# Fitting a helical minibinder to an MXAN-0049 immunity protein

This site asks a binder to cover greasy side chains while also accommodating charged groups and exposed backbone, which are costly to bury without a partner. It belongs to a bacterial Immunity MXAN-0049 domain-containing protein. All structures and binding changes here are computational predictions, not observations.

Target: MKFWKYTTDGDHFFTLVLADFERDKWILPRDLQPGPIPEPIPKITVQYETQPKDLSPSQRALLRKGKLPKADFPSLYGGQIVFSEKALNALLPLIQSDVQVIPLQCEEEQLFLIHLTKHVNGLDLEHSEVRWLVENKAVSRVWHHVFYEEKLKDINIFRVPIYFPWVYVSEAFKAAVEEHDLKGLLWKPLP

Starting binder, 63 residues: MKTIKERSEFMKAAKRVLKIVEPYASPELKKEIKSFKNNVTSKQSLFEFFEFLLYIAIVLKKE

Structure prediction before any mutation:
């Protein structure tokens, strides 16, 4: 059973920021933690970074050539999962039981924050190699991943309690991304 | 890339989170943060740095 880190391509696609950081910043730490976010959820507004001063050299080069596209998985800072409508339609059948879909306000586009409501204790700490930030509670780095395959048999996207900024996705998730030609993710083997 | 980093909304957010983390960070953790910051060379590595800072802030606040 193989997993990948959910990794967005912030250097070859437009990236998002919160349009009103002071109002909406509460969502960033809350989204990294489990449990459904209580409704009603206030409007959260995002916007693309389009000005050259906010772009990386790679993004600027593509912009000058008219080749900097929008992703189906645009970056929103780190750790946040944002889907286009196309991505949501393609992937929701695989993930719907594990997520809360939160519509984002964005000019001329439908975008969705995908909040993972469950963290899955699927990392085999006996055989994985980790650096502890807080012993037995939180890691600062995972050098080698070993998973409990039985706990993850029907899971396609998850965070783990001891290292919750990282999001892991299944082979089925990756296959659906490829099948629907969804753009904006990078695929690297897990260490 | 100093000017881009200083004016980016990501860098503004990262600086705010760092201000929260810094009073609770051990000297060893401060060294890790500085090392990570010095290795920020792309938009992707900037996202990874912010993710790391936000995570540390959440974990250390609970402690």
């Amino acid at each position: 059973m193989k997993f990948w880190k959910y990794t967005t391509d912030g250097d070859h696609f437009f990236t998002l920021v919160l349009a009103d950081f002071e109002r909406d910043k509460w969502i960033l730490p809350r989204d990294l933690q489990p449990g459904p976010i209580p409704e009603p959820i206030p409007k959260i507004t995002v916007q693309y970074e389009t000005q050259p001063k906010d772009l990386s050299p790679s993004q600027r080069a593509l912009l000058r050539k008219g080749k900097l596209p929008k992703a189906d998985f645009p970056s929103l800072y780190g750790g946040q999962i944002v889907f286009s409508e196309k991505a949501l339609n393609a992937l929701l059948p695989l993930i719907q039981s594990d997520v809360q879909v939160i519509p984002l306000q964005c000019e001329e586009e439908q975008l969705f924050l995908i909040h993972l409501t469950k963290h899955v204790n699927g990392l085999d700490l006996e055989h994985s190699e980790v650096r502890w930030l807080v012993e037995n509670k939180a890691v600062s780095r995972v050098w080698h991943h070993v998973f409990y395959e039985e706990k993850l048999k029907d899971i396609n996207i998850f965070r783990v309690p001891i290292y919750f900024p990282w999001v892991y996705v299944s082979e089925a998730f990756k296959a659906a991304v490829e099948e629907h030609d969804l753009k904006g993710l990078l695929w690297k083997p897990l260490p | 890339m100093k000017t881009i980093k200083e004016r980016s909304e990501f860098m503004k957010a990262a600086k705010r989170v760092l201000k929260i983390v810094e009073p609770y960070a051990s000297p060893e953790l401060k060294k890790e943060i500085k090392s990570f910051k010095n290795n920020v060379t792309s938009k992707q590595s900037l996202f990874e740095f912010f993710e790391f800072l936000l995570y540390i802030a959440i974990v250390l606040k609970k402690e």

Each mutant is compared with the parent, the best design so far. Swaps are always in the binder, whose fourth helix makes most of the contacts.

## Around the target's F21 and Y77

We begin with A13Y+E32Q, for which predicted binding holds. The tyrosine keeps alanine's contact with target F21 and reaches K25, while the glutamine trades a salt bridge to target R131 for hydrogen bonds to S140. Neither swap is kept.

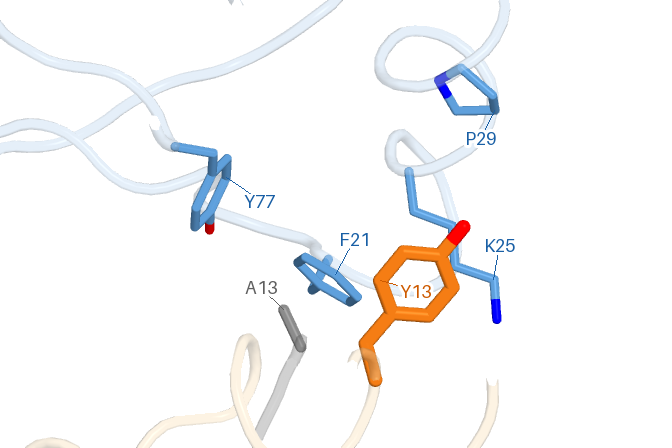
A13Y near target F21 and K25, with the old side chain gray, the new one orange and target residues blue. Throughout, dashed lines are the polar contacts of just the one model drawn; the discussion ignores those that don't recur across predictions.

The modeled complex suggests that F10L+F50M leaves binding about the same. Both smaller side chains still meet target Y77, though position 10 lets go of target E49 and position 50 of target L28. Neither ring seems indispensable.

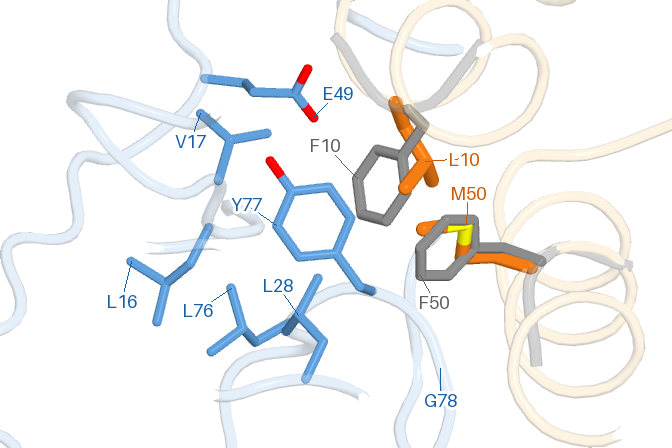
F10L and F50M with target L28, E49 and Y77.

The predicted affinity of I4F+A13Y+F47Y+L54I is also maintained. The binder's F4 spreads over target L55, S56 and P57, and its Y13 again reaches K25. Meanwhile its Y47 loses target G10 and its I54 loses target L28. Gains and losses may cancel, and the parent stays.

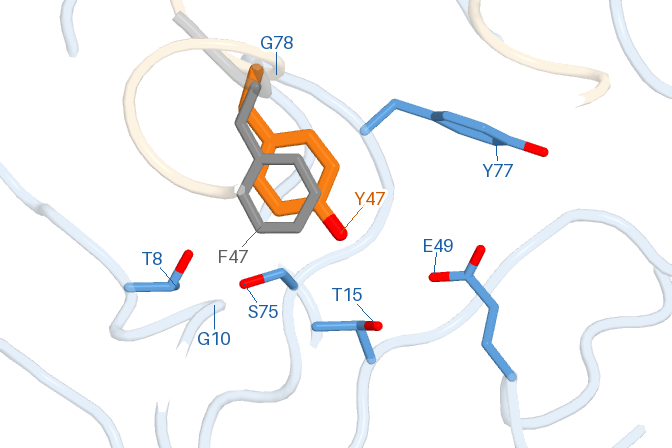
F47Y beside target T15, S75 and Y77.

Next is S42A+E51F, and predicted binding is far worse. Position 42 only grazes target D11 either way. The new phenylalanine touches more of the target, including L28, L32 and Y77, but gives up glutamate's hydrogen bond to the target's G79 backbone. I suspect a bulky, nonpolar ring suits this glycine loop poorly.

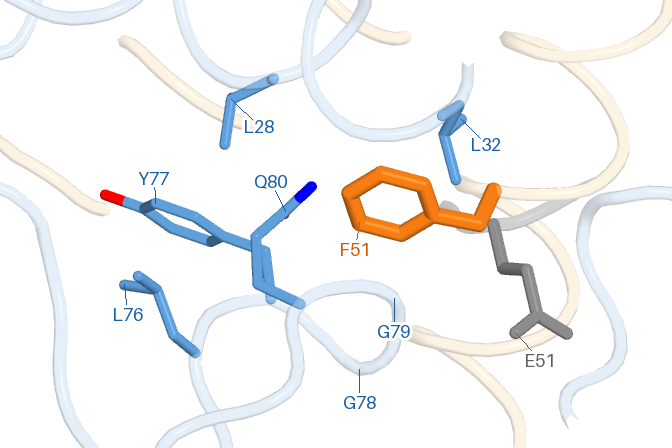
E51F among target L28, L32, G78 and G79.

In the model, F10A+E32Q tightens binding. Alanine withdraws from target E49 and Y77, and glutamine loses the bridge to target R131, while the binder's K43 and F47 pick up target T15 and L76. Removing the ring may let the fourth helix settle, though the contacts offer no clear explanation. This mutant becomes the parent.

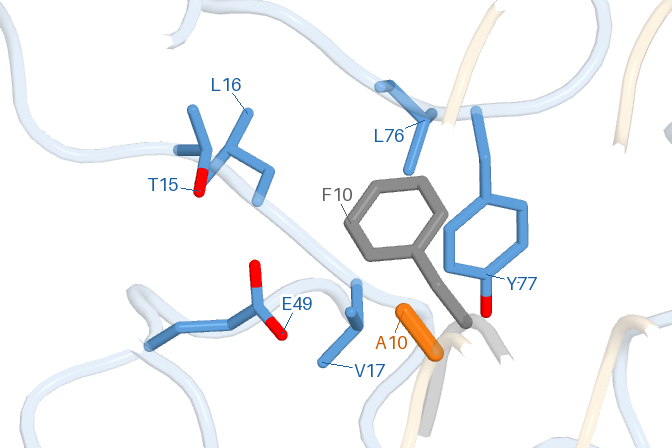
F10A near target V17, E49 and Y77.

## The target's S75 loop

Computed affinity decreases for R7Y+F47H. Tyrosine loosens arginine's contact with target K53, and histidine keeps target T15 and Y77 but loses S75 and L76. The binder's E9 also loses its salt bridge to target K53 and its backbone hydrogen bond to D54.

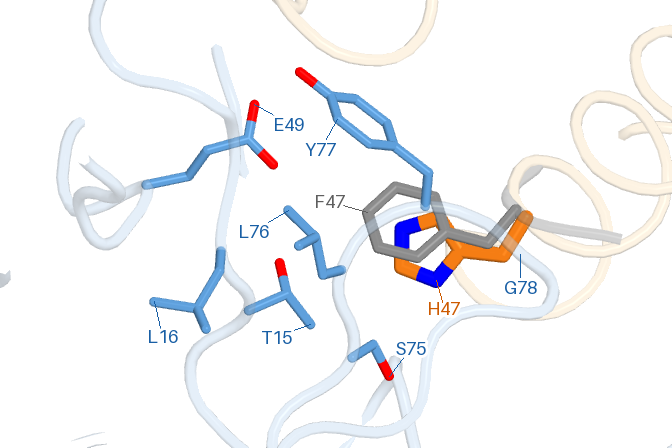
F47H in the R7Y+F47H mutant, with target T15, S75, L76 and Y77.

With F47H+I56V, predicted binding holds. Histidine again leaves target S75 and L76, this time adding G78, and position 56 only brushes target L133 before and after. Histidine thus looks tolerable, which points toward R7Y in the previous loss. The parent is unchanged.

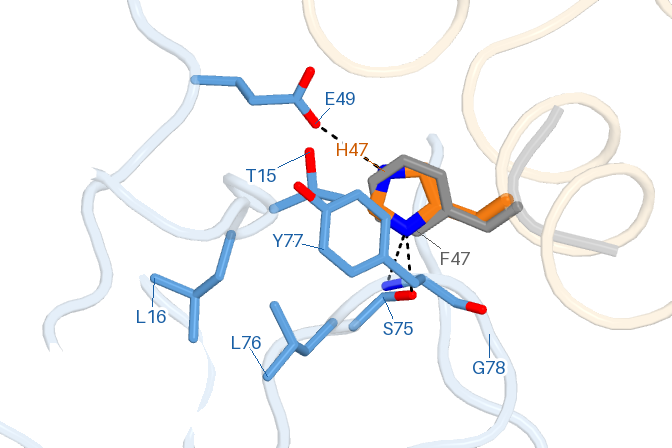
F47H in the F47H+I56V mutant, with target T15, Y77 and G78.

## The flanks of the fourth helix

The model suggests that S8F+Q32E+K43S+Y55F greatly loosens binding. The binder's F8 finds no lasting partner, and its E32 restores the bridge to target R131. Serine at 43 bonds to target G10 and D11 but cannot replace lysine's salt bridge to E49 or its hydrogen bonds to T15, Q59 and the D54 backbone. Without its hydroxyl, position 55 loses the hydrogen bonds to the backbone of target V139 and I162. Either polar loss could be costly.

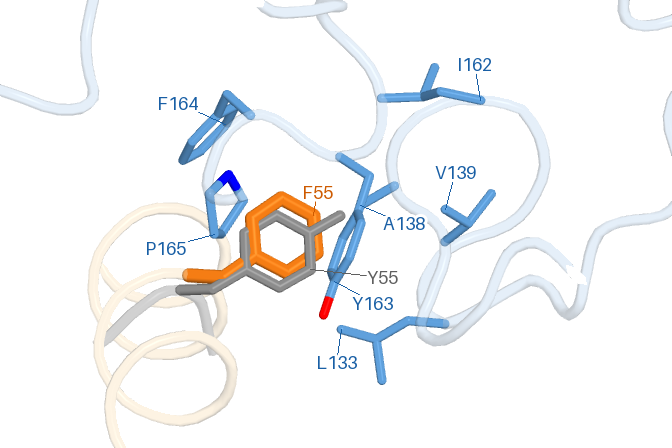
Y55F among target V139, I162, F164 and P165.

The predicted affinity of R16P+L29V+Q32E+L60Y falls sharply. Valine still meets target L133, tyrosine hardly reaches it, and glutamate bridges target R131 and R141. Proline, however, gives up arginine's contact with target F21 and salt bridge to E22. It probably also disturbs the second helix, since it lacks a backbone NH.

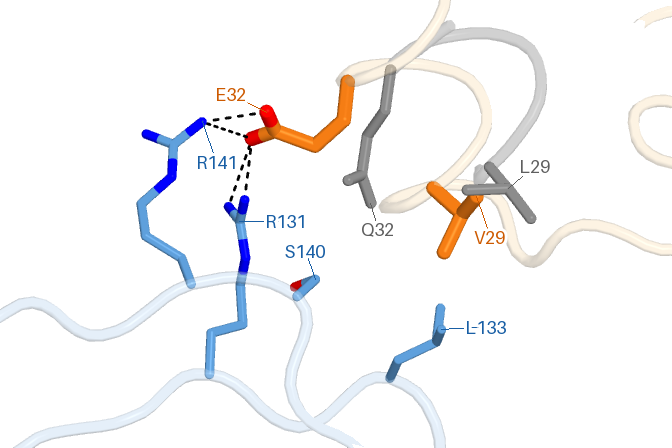
Q32E and L29V with target R131, L133 and R141.

For K43N+L54I, predicted binding worsens. Asparagine keeps hydrogen bonds to target D11 and Q59 but, being short and neutral, loses E49, T15 and D54. Isoleucine retains target L28, P29 and L32 and drops G78. Since L54I appeared earlier in a neutral mutant, the missing lysine is the likelier cause.

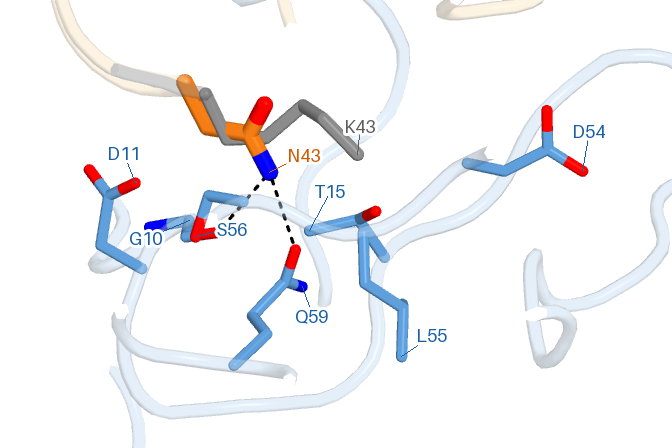
K43N with target G10, D11, T15 and Q59.

## The middle of the interface

Modeling F50V+E63L shows no real change in binding. Valine keeps target Y77 but cannot reach F21, L28 or G78, and the binder's last residue moves from target V134 to P29. The lost packing is either cheap or compensated, and neither swap is kept.

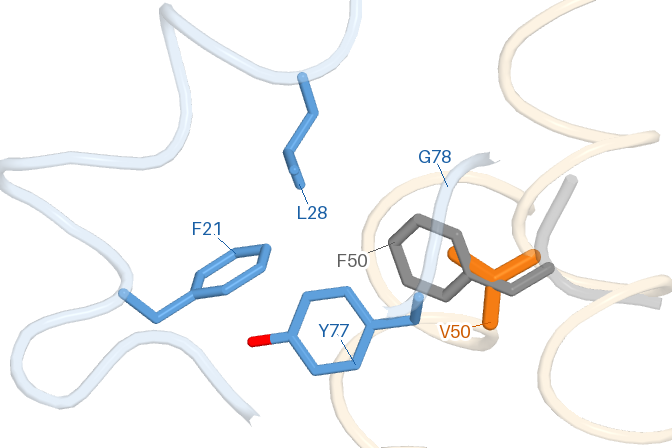
F50V with target F21, L28, Y77 and G78.

The R16E+F47H+F50V+A57K mutant has lower predicted affinity. Histidine retains phenylalanine's contacts and adds a hydrogen bond to target S75, valine again keeps only Y77, and lysine skims target P29. Glutamate at 16 turns a salt bridge with target E22 into a pairing of like charges. That is a plausible culprit, though the binder's K43 also loses hydrogen bonds.

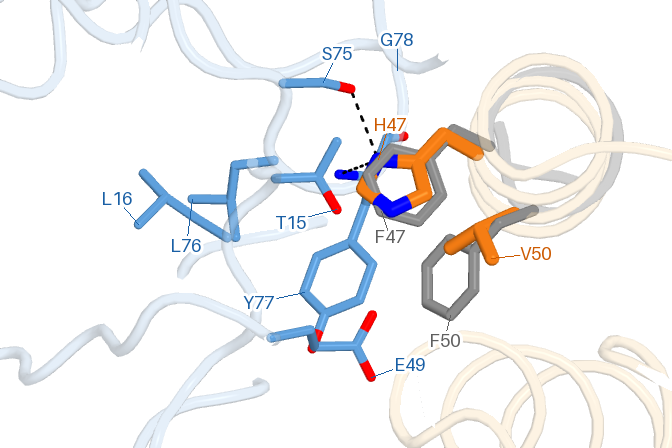
F47H and F50V with target T15, S75, L76 and Y77.

Then comes T3I+L54R+Y55Q+V59A, where predicted binding is much weaker. Isoleucine gains target P57. Arginine bonds to the target's G78 backbone but abandons L28 and P29, and alanine retreats from target L133, A138 and F164. Glutamine preserves tyrosine's backbone hydrogen bonds yet loses its packing against target L133, V139 and Y163. The bonds alone apparently cannot make up for so much lost nonpolar contact.

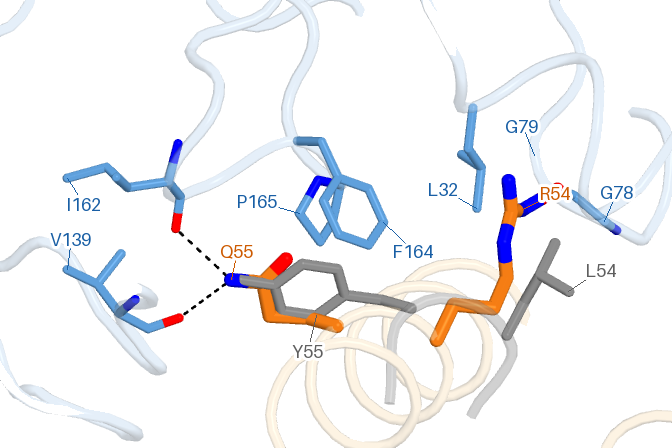
Y55Q and L54R with target L32, G78, V139, I162 and F164.

In the modeled complex, F50N+E51I loosens binding. Asparagine keeps just a glancing contact with target Y77, where phenylalanine also covered F21, L28 and G78. Isoleucine lies against target L32, G79 and P165 but offers the loop no polar group. Either swap may put the wrong chemistry against its neighbors.

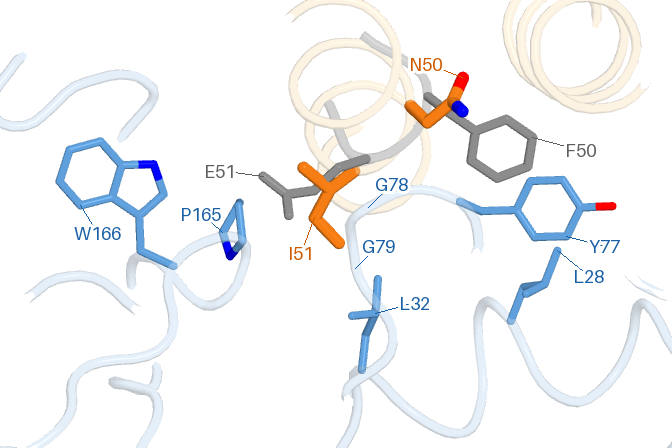
E51I and F50N with target L32, Y77, G79 and P165.

Predicted affinity increases for L29I+Q44R+F47H+E51T. Isoleucine keeps target L133, arginine keeps the backbone hydrogen bond to target D11, and histidine exchanges target L76 for G78. Threonine touches target L32, G79 and P165, as isoleucine did, but also hydrogen-bonds to the Y77 and G79 backbone, which the parent's glutamate does not. The binder's Q32 gains bonds to target W132 and S140. A small hydroxyl-bearing residue at 51 is an appealing explanation, although no mutant isolates it. All four swaps enter the parent.

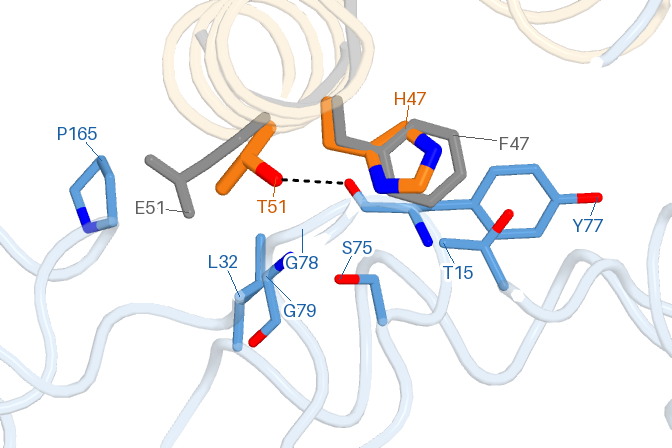
F47H and E51T with target T15, L32, Y77, G79 and P165.

## The target's loop around D54

With M1S+R7Q+K43F+I58R, predicted binding deteriorates greatly. Serine loses target P57, and glutamine stays marginal near target K53. Phenylalanine rests against target D54, L55 and S56 but forfeits lysine's whole polar network. Arginine at 58 hydrogen-bonds to target Q33 while leaving P29 and L32. Both of these last swaps seem to mismatch their surroundings.

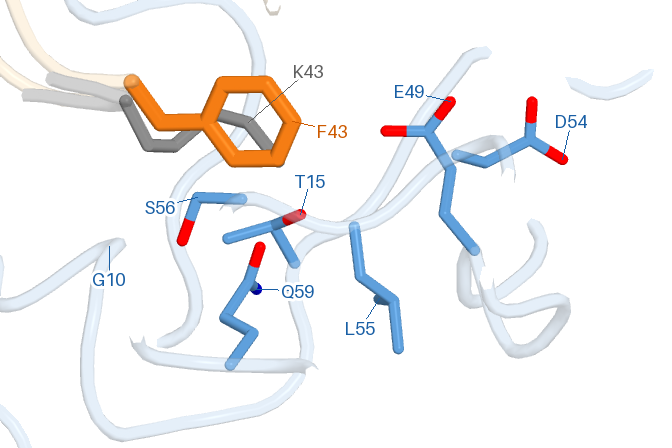
K43F with target E49, D54, L55, S56 and Q59.

## What this target wants

The best design carries F10A+L29I+E32Q+Q44R+F47H+E51T. It is predicted to bind far better than the start, with a confidently modeled interface.

Final binder: MKTIKERSEAMKAAKRVLKIVEPYASPEIKKQIKSFKNNVTSKRSLHEFFTFLLYIAIVLKKE

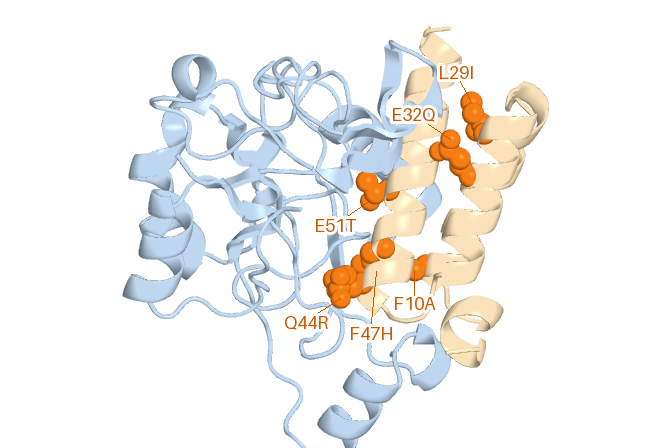
The final complex, with the target pale blue, the binder pale orange and side chains that differ from the start as orange spheres.

The predictions favor a fourth helix that alternates polar anchors with nonpolar packing, though every inference comes from combined swaps. Binder position 43 wants lysine, long and positive enough to reach target E49, T15, Q59 and D54. Position 55 wants tyrosine, with a ring for the target's Y163–P165 patch and a hydroxyl for the nearby backbone. Every mutant replacing either one fares worse.

At binder position 51, the predictions favor threonine against the target's glycine loop over phenylalanine or isoleucine. Positions 54, 58 and 59 are best kept aliphatic, covering target L28, L32, F164 and L133. Arginine at 16 complements target E22, whereas proline and glutamate there appear only in weaker mutants.

Elsewhere the binder has more latitude. Position 10 can be small, 32 can be neutral, 47 accepts several aromatic rings, and 50 tolerates smaller nonpolar residues. Avoid trading the polar anchors for extra bulk, putting charge into the aliphatic patch, or assuming that an added salt bridge means tighter predicted binding.